Q: Which surface of the target does this minibinder cover?

A: It covers a largely hydrophobic patch of helices, loops and a strand, edged by charged side chains, on a resolvase/invertase-type recombinase catalytic domain-containing protein from Alphaproteobacteria. All structures and binding outcomes here are computational estimates, not measurements.

Q: The target sequence is: MAIYGYARVSTIDQYLAIQEAALKAAGCTVIQEEKKSGSTKQDRKELNTLLEFMRDGDNLVVTRVDRLARSVGDLQEIVRLLKQKGVTLKATE

The starting binder, our first reference, is: SKVEYYRSFFRFVENEPFALNEVREFFLLLVKQAKSELRKDQDFHRQLDEIERAINEVPDSVSAEELVRRILPKLEKFVDEVDRADREFGILQ

In silico complex, binder last:
Amino acid sequence: MAIYGYARVSTIDQYLAIQEAALKAAGCTVIQEEKKSGSTKQDRKELNTLLEFMRDGDNLVVTRVDRLARSVGDLQEIVRLLKQKGVTLKATE
Amino acid sequence: SKVEYYRSFFRFVENEPFALNEVREFFLLLVKQAKSELRKDQDFHRQLDEIERAINEVPDSVSAEELVRRILPKLEKFVDEVDRADREFGILQ
């Protein structure tokens, strides 16, 4: 069982450090980080990589769900994939 | 219709055993998305602000099921009103 953190910001790096601290406090030992650079093609590259690594019994932790998903449809798809892999989603806030 | 994503989302939240903080974040994501998809209409945005406040005011001691019971009817009513307005005036992007 591994506890993975995922953090994302659009433009302000100081909020990434805050997310990292919260994810570490939640017990995440591996934290993947994405910073939106203005390219939509690379949106969620690190999340997709993380989804490929995760296995049954792992946990994915975010500080807020809007760091993970941009729409309710996007969230449903992500949670469907996590459920298929046996990964539990958790939000700290 | 254009609002079927929201209605599908309601069923998704109802049918899965999510924790309270996850359900709260899911509803907040929906509110955020609805704000971004509506034209600036003061009455609909005010309604969304009221729903957002209601979501945040539910205490952490309350079950996820109770949060759903308190909030989902408000969201369903809002979506029905938006659906009607969108069919008549095209208010969704």

What does the binder replacement Q33S do?

A: Gln33, in the binder's second helix, rests against target Ser71 and hydrogen-bonds to the backbone of Val72. The candidate is expected to be a much weaker binder. It has no reliable placement, but serine is probably too short to reach that backbone.

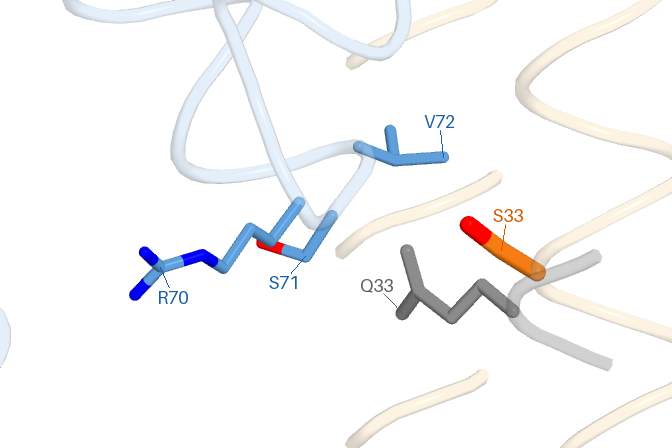
Q33S beside target Arg70, Ser71 and Val72, with the old side chain gray, the new one orange and target residues blue. In every panel, a dashed line is a polar contact in that particular model; the text goes by what most predictions agree on, which may be fewer bonds.

Q: What about Y6L?

A: Tyr6, in the binder's first helix, only grazes target Val72. The modelled interaction gets far weaker, and the binding position becomes uncertain. So slight a contact does not explain the loss.

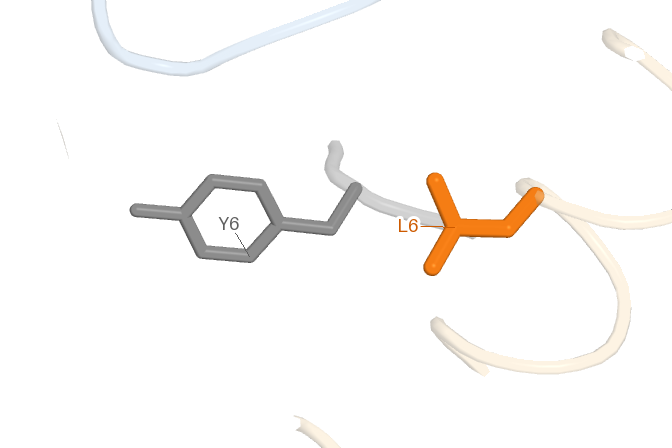
Y6L, with the old binder laid onto the new pose and no target residue close enough to draw.

Q: And E22G/L29V together?

A: Binder Glu22 hydrogen-bonds to the backbone of target Ala91, while binder Leu29 nestles among target Asp66, Ala69, Ser71, Val72 and Leu75. The pair is predicted to be very harmful, leaving no trustworthy contacts. Glycine may loosen the second helix and valine may underfill the hollow, but their effects cannot be separated.

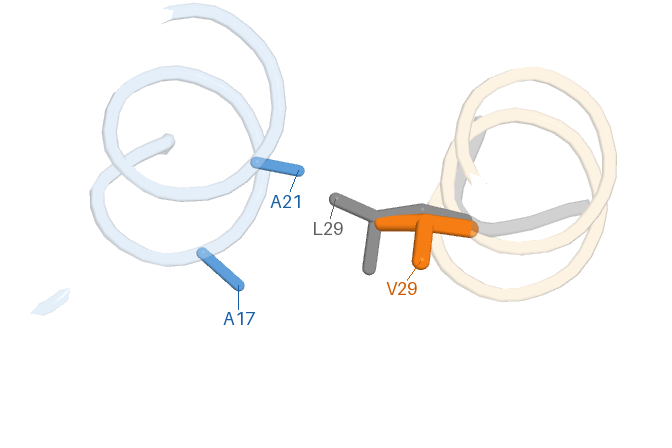
L29V near target Ala17 and Ala21, with the old binder overlaid on the new pose.

Q: How does F18Y/N21E fare?

A: Phe18, in a binder loop, leans on target Val79, and binder Asn21 hydrogen-bonds to the backbone of target Ala91. A much weaker binder is expected, with no settled arrangement. Either an added hydroxyl at a hydrophobic contact or a carboxylate unable to donate a hydrogen bond could be responsible.

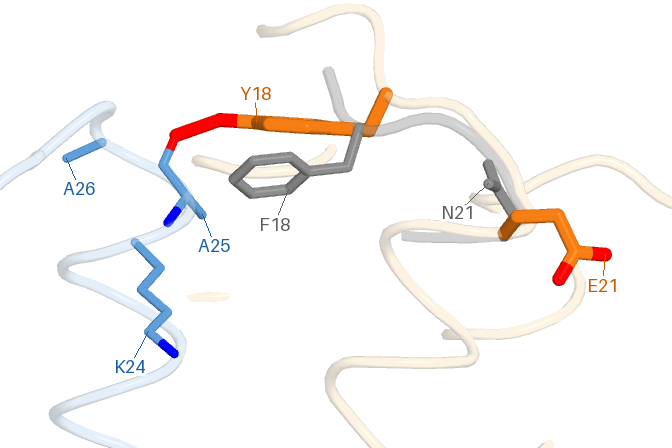
F18Y/N21E near target Lys24, Ala25 and Ala26, with the old binder overlaid on the new pose.

Q: What happens with Y5V?

A: Binder Tyr5 lightly brushes target Val72 and Gln76. This replacement is predicted to be very harmful. The complex becomes uncertain, and those marginal contacts offer little explanation, though valine's poor fit to helices might contribute.

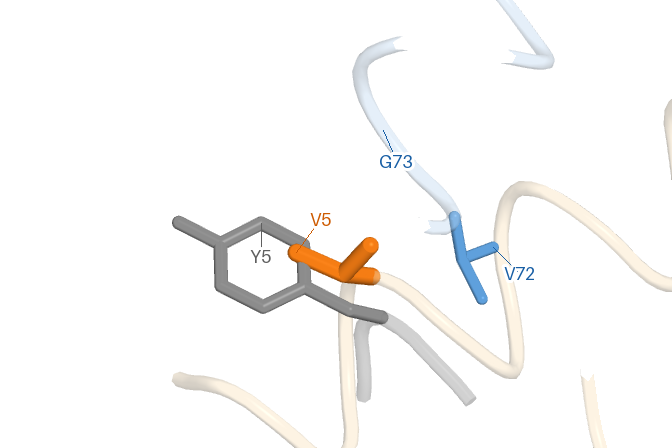
Y5V beside target Val72 and Gly73.

Q: What does F12W/F18L do?

A: Binder Phe12 lies against target Gln76 and Val79, sharing the latter with binder Phe18. The modelled interaction gets weaker, with no dependable geometry. Enlarging one side chain while shrinking the other may spoil their fit around that valine, though neither can be singled out.

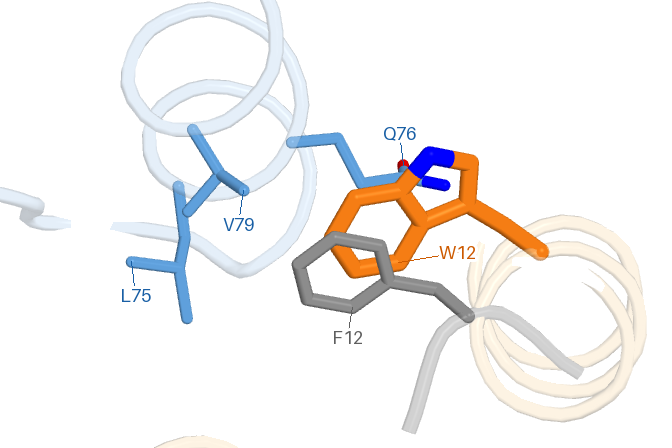
F12W beside target Leu75, Gln76 and Val79.

Q: And N21Y?

A: Asn21, early in the binder's second helix, bonds to the target strand at Ala91. The candidate is expected to be a far weaker binder. Its contacts are unresolved, but a bulky ring probably cannot reproduce the small amide's backbone hydrogen bond.

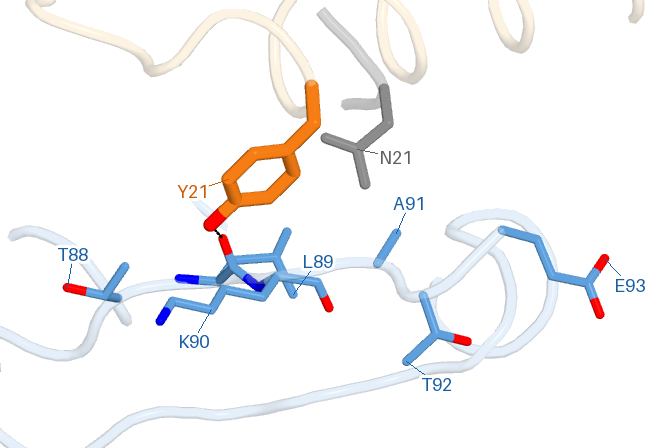
N21Y beside the target stretch from Thr88 to Glu93.

Q: How about F18W?

A: This changes the binder loop's contact with target Val79, and it is predicted to be harmful. No convincing placement emerges. Tryptophan is also aromatic, so its larger size may be the difficulty.

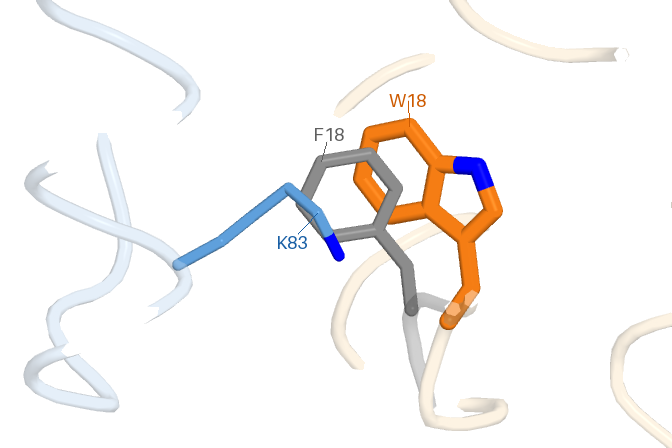
F18W near target Lys83, with the old binder overlaid on the new pose.

Q: What comes of F26Y/L29Y?

A: Binder Phe26 sits against target Val65, Leu75 and Leu89, and binder Leu29 fills the neighboring hollow by target Val72. The modelled interaction gets much weaker and loses its defined arrangement. This hydrophobic center probably has little room for extra bulk or hydroxyls, although either replacement could dominate.

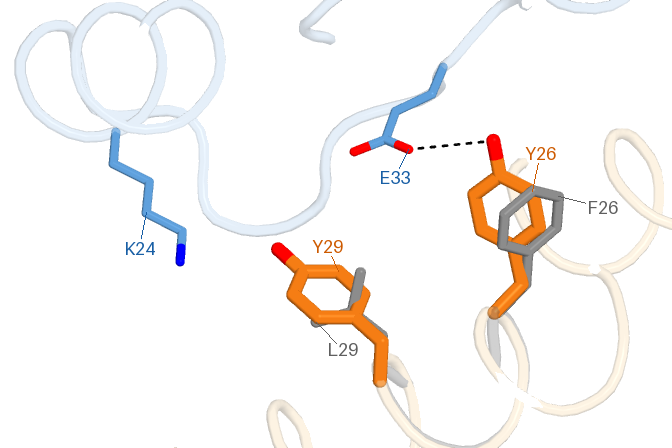
F26Y/L29Y near target Lys24 and Glu33, with the old binder overlaid on the new pose.

Q: And E25Q/F26S?

A: Binder Glu25 lies against target Arg64 and Val65, forming a salt bridge with the first and a hydrogen bond to the backbone of the second. Binder Phe26 covers the hydrophobic center. A far weaker binder is expected, with no credible pose. Losing the ring is a plausible cause, but this pair alone cannot establish that.

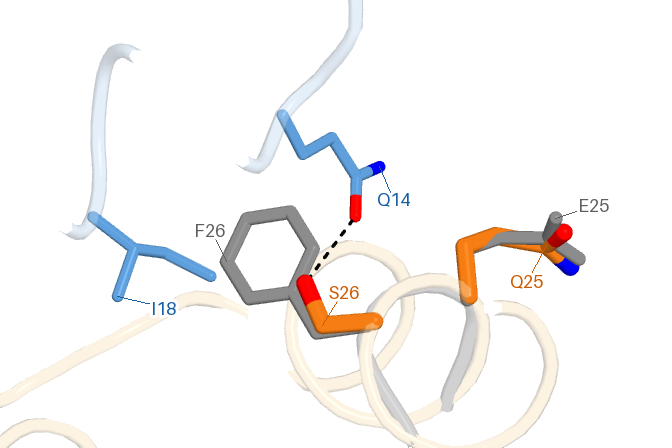
E25Q/F26S near target Gln14 and Ile18, with the old binder overlaid on the new pose.

Q: What about F9Y/N21S?

A: Binder Phe9 reaches from the first helix to target Val72, Leu75 and Gln76, while binder Asn21 holds the backbone of target Ala91. Together the replacements are predicted to be very harmful, and the new contacts are unclear. Burying a hydroxyl, shortening the hydrogen-bonding side chain, or both may be costly.

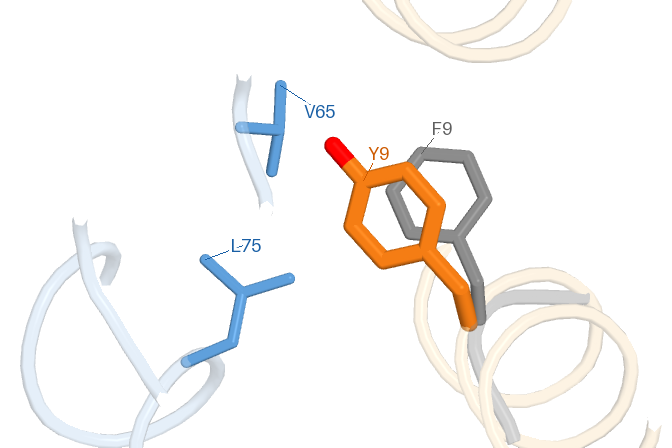
F9Y near target Val65 and Leu75, with the old binder overlaid on the new pose.

Q: And F9N/N21L, at the same positions?

A: The same hydrophobic contacts and backbone bond are involved. The modelled interaction again gets far weaker, without a reliable structure. Asparagine offers little nonpolar surface and leucine's side chain cannot hydrogen-bond, so either could account for it.

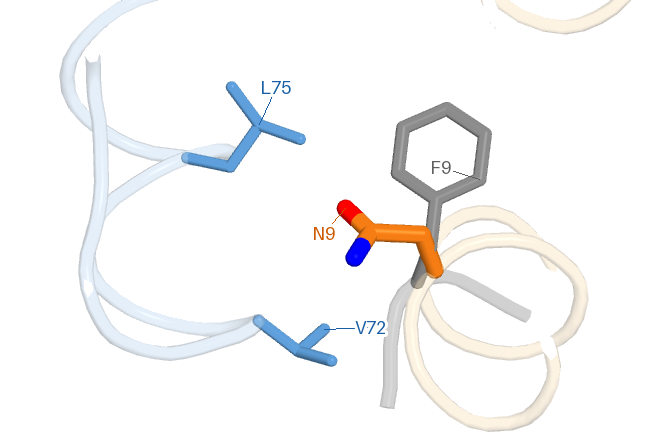
F9N near target Val72 and Leu75, with the old binder overlaid on the new pose.

Q: What does E16Y do?

A: Glu16, in the binder loop, forms a salt bridge with target Lys83. This candidate is expected to be a much weaker binder. Its position is uncertain, but neutral tyrosine cannot keep the charge pair, which probably secures this edge of the interface.

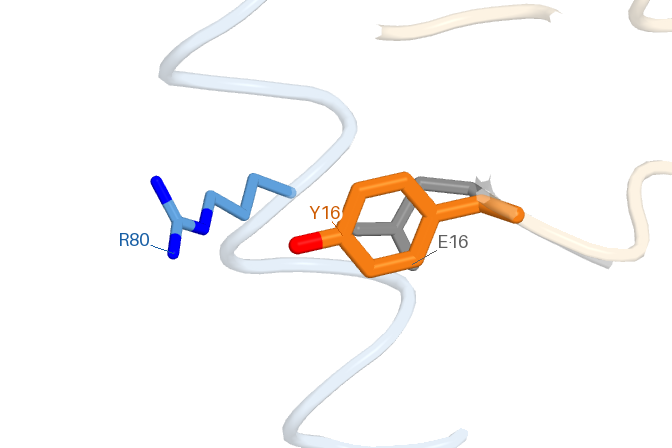
E16Y near target Arg80, with the old binder overlaid on the new pose.

Q: What about E25Q alone?

A: Binder Glu25 pairs with target Arg64 and bonds to the Val65 backbone. The modelled interaction gets far stronger, and this candidate becomes the reference. Binder Gln25 gives up the salt bridge, keeps the backbone bond and rests against target Val65 and Ala91. Binder Asn21 gains a hydrogen bond to the backbone of target Glu93, although binder Lys32 now lies near the like-charged target Arg67.

An amide both donates and accepts hydrogen bonds, which may suit this backbone-lined spot better than a charge. The result also points to F26S as the damaging half of E25Q/F26S.

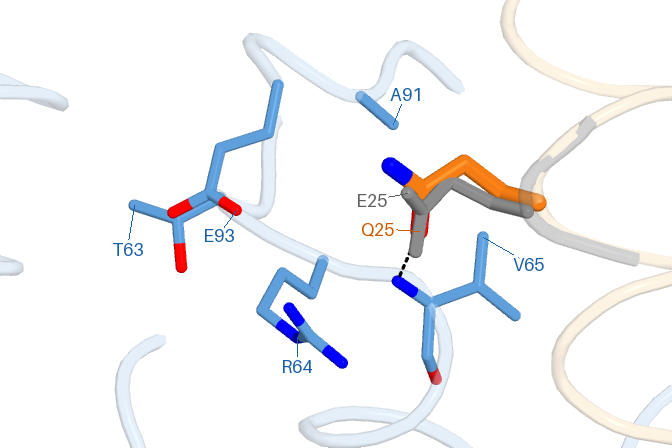
E25Q among target Thr63, Arg64, Val65, Ala91 and Glu93.

Q: With E25Q carried forward, what does Q33V do?

A: Binder Gln33 meets target Ser71 and the backbone of Val72. The replacement is predicted to be very harmful, and the binder cannot be placed with confidence. Valine has no side-chain hydrogen-bonding group; taken with the serine result, this suggests that the position needs both reach and polarity.

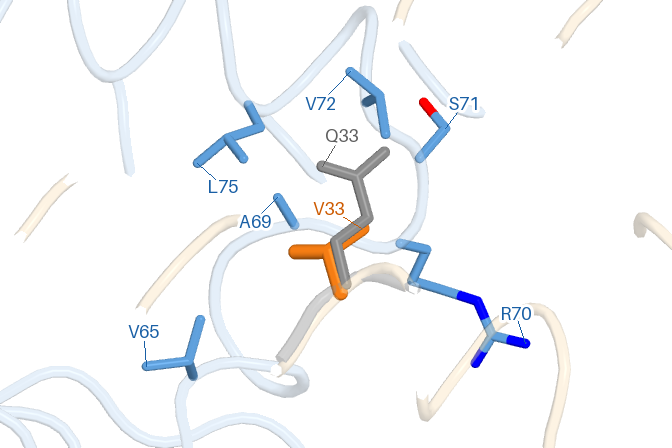
Q33V with target Val65, Ala69, Arg70, Ser71, Val72 and Leu75.

Q: And N21F?

A: In the reference, binder Asn21 bonds to the backbones of target Ala91 and Glu93. A much weaker binder is expected. The new ring lies against target Lys90 and Ala91 but makes neither bond. Binder Glu22 loses its contacts with those same two residues, and binder Phe26 loses target Leu89, although binder Phe9 gains target Leu75. The added packing apparently cannot make up for the lost hydrogen bonds.

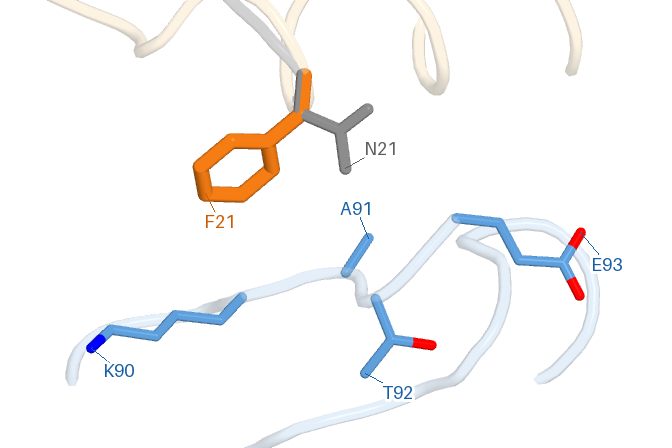
N21F beside target Lys90, Ala91, Thr92 and Glu93.

Q: How does Y5E/E22L fare?

A: Binder Tyr5 skims target Val72 and Gln76, while binder Glu22 touches target Lys90 and bonds to the Ala91 backbone. The pair is predicted to be helpful, and the candidate becomes the reference. Binder Glu5 fits against target Val72 and Gly73 and hydrogen-bonds to the Gly73 backbone. Binder Leu22 trades the old contacts for target Leu89.

Glutamate may suit the exposed backbone NH groups at the start of the target helix, and leucine may extend the hydrophobic contact. Neither replacement can be credited alone.

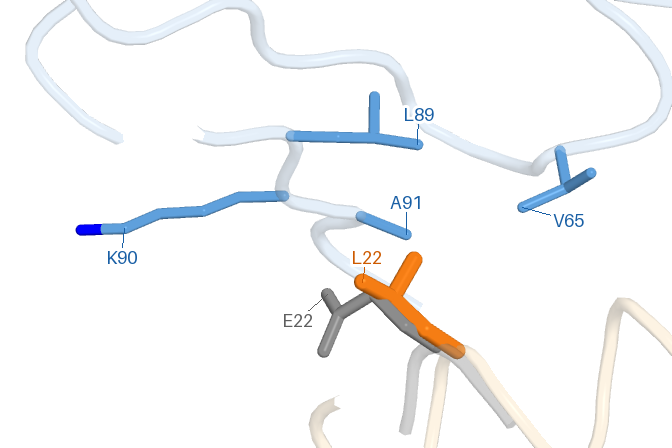
E22L beside target Val65, Leu89, Lys90 and Ala91.

Q: Which candidate ranks best overall?

A: The one carrying Y5E/E22L/E25Q, which has a confidently modelled interface and is expected to be a far stronger binder than the start. Its sequence is: SKVEEYRSFFRFVENEPFALNLVRQFFLLLVKQAKSELRKDQDFHRQLDEIERAINEVPDSVSAEELVRRILPKLEKFVDEVDRADREFGILQ

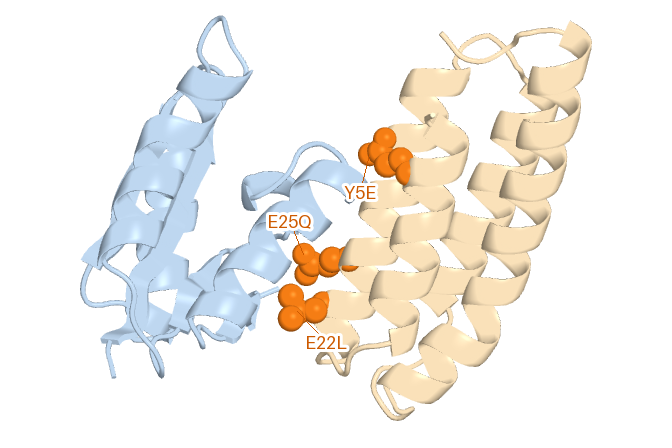
The whole final complex, with the target pale blue, the binder pale orange and side chains that differ from the start as orange spheres.

Q: So what does this target want from a binder?

A: The predictions favor a closely fitted hydrophobic center. Binder Phe9, Phe26, Leu29 and Leu30 cover target Val65, Val72 and Leu75, while binder Phe12 and Phe18 cover target Val79. Around that center they favor amides that reach the target backbone: binder Asn21 to Ala91 and Glu93, binder Gln25 to Val65 and Glu93, and binder Gln33 to Val72. At the rim, binder Glu16 pairs with target Lys83, and binder Lys32, never varied, with target Asp66. Binder Glu5 and Leu22 are favored as a pair.

On the binder, the predictions argue against rings at position 21, short side chains at 33, serine at 26, tryptophan at 18 and tyrosine at 16. They prefer glutamine to glutamate at 25, even at the cost of a salt bridge. Resizing or adding polarity to the central side chains also looks risky, though that evidence comes mostly from paired replacements. Even lightly touching positions call for care, since valine at 5 and leucine at 6 are both predicted to be very harmful.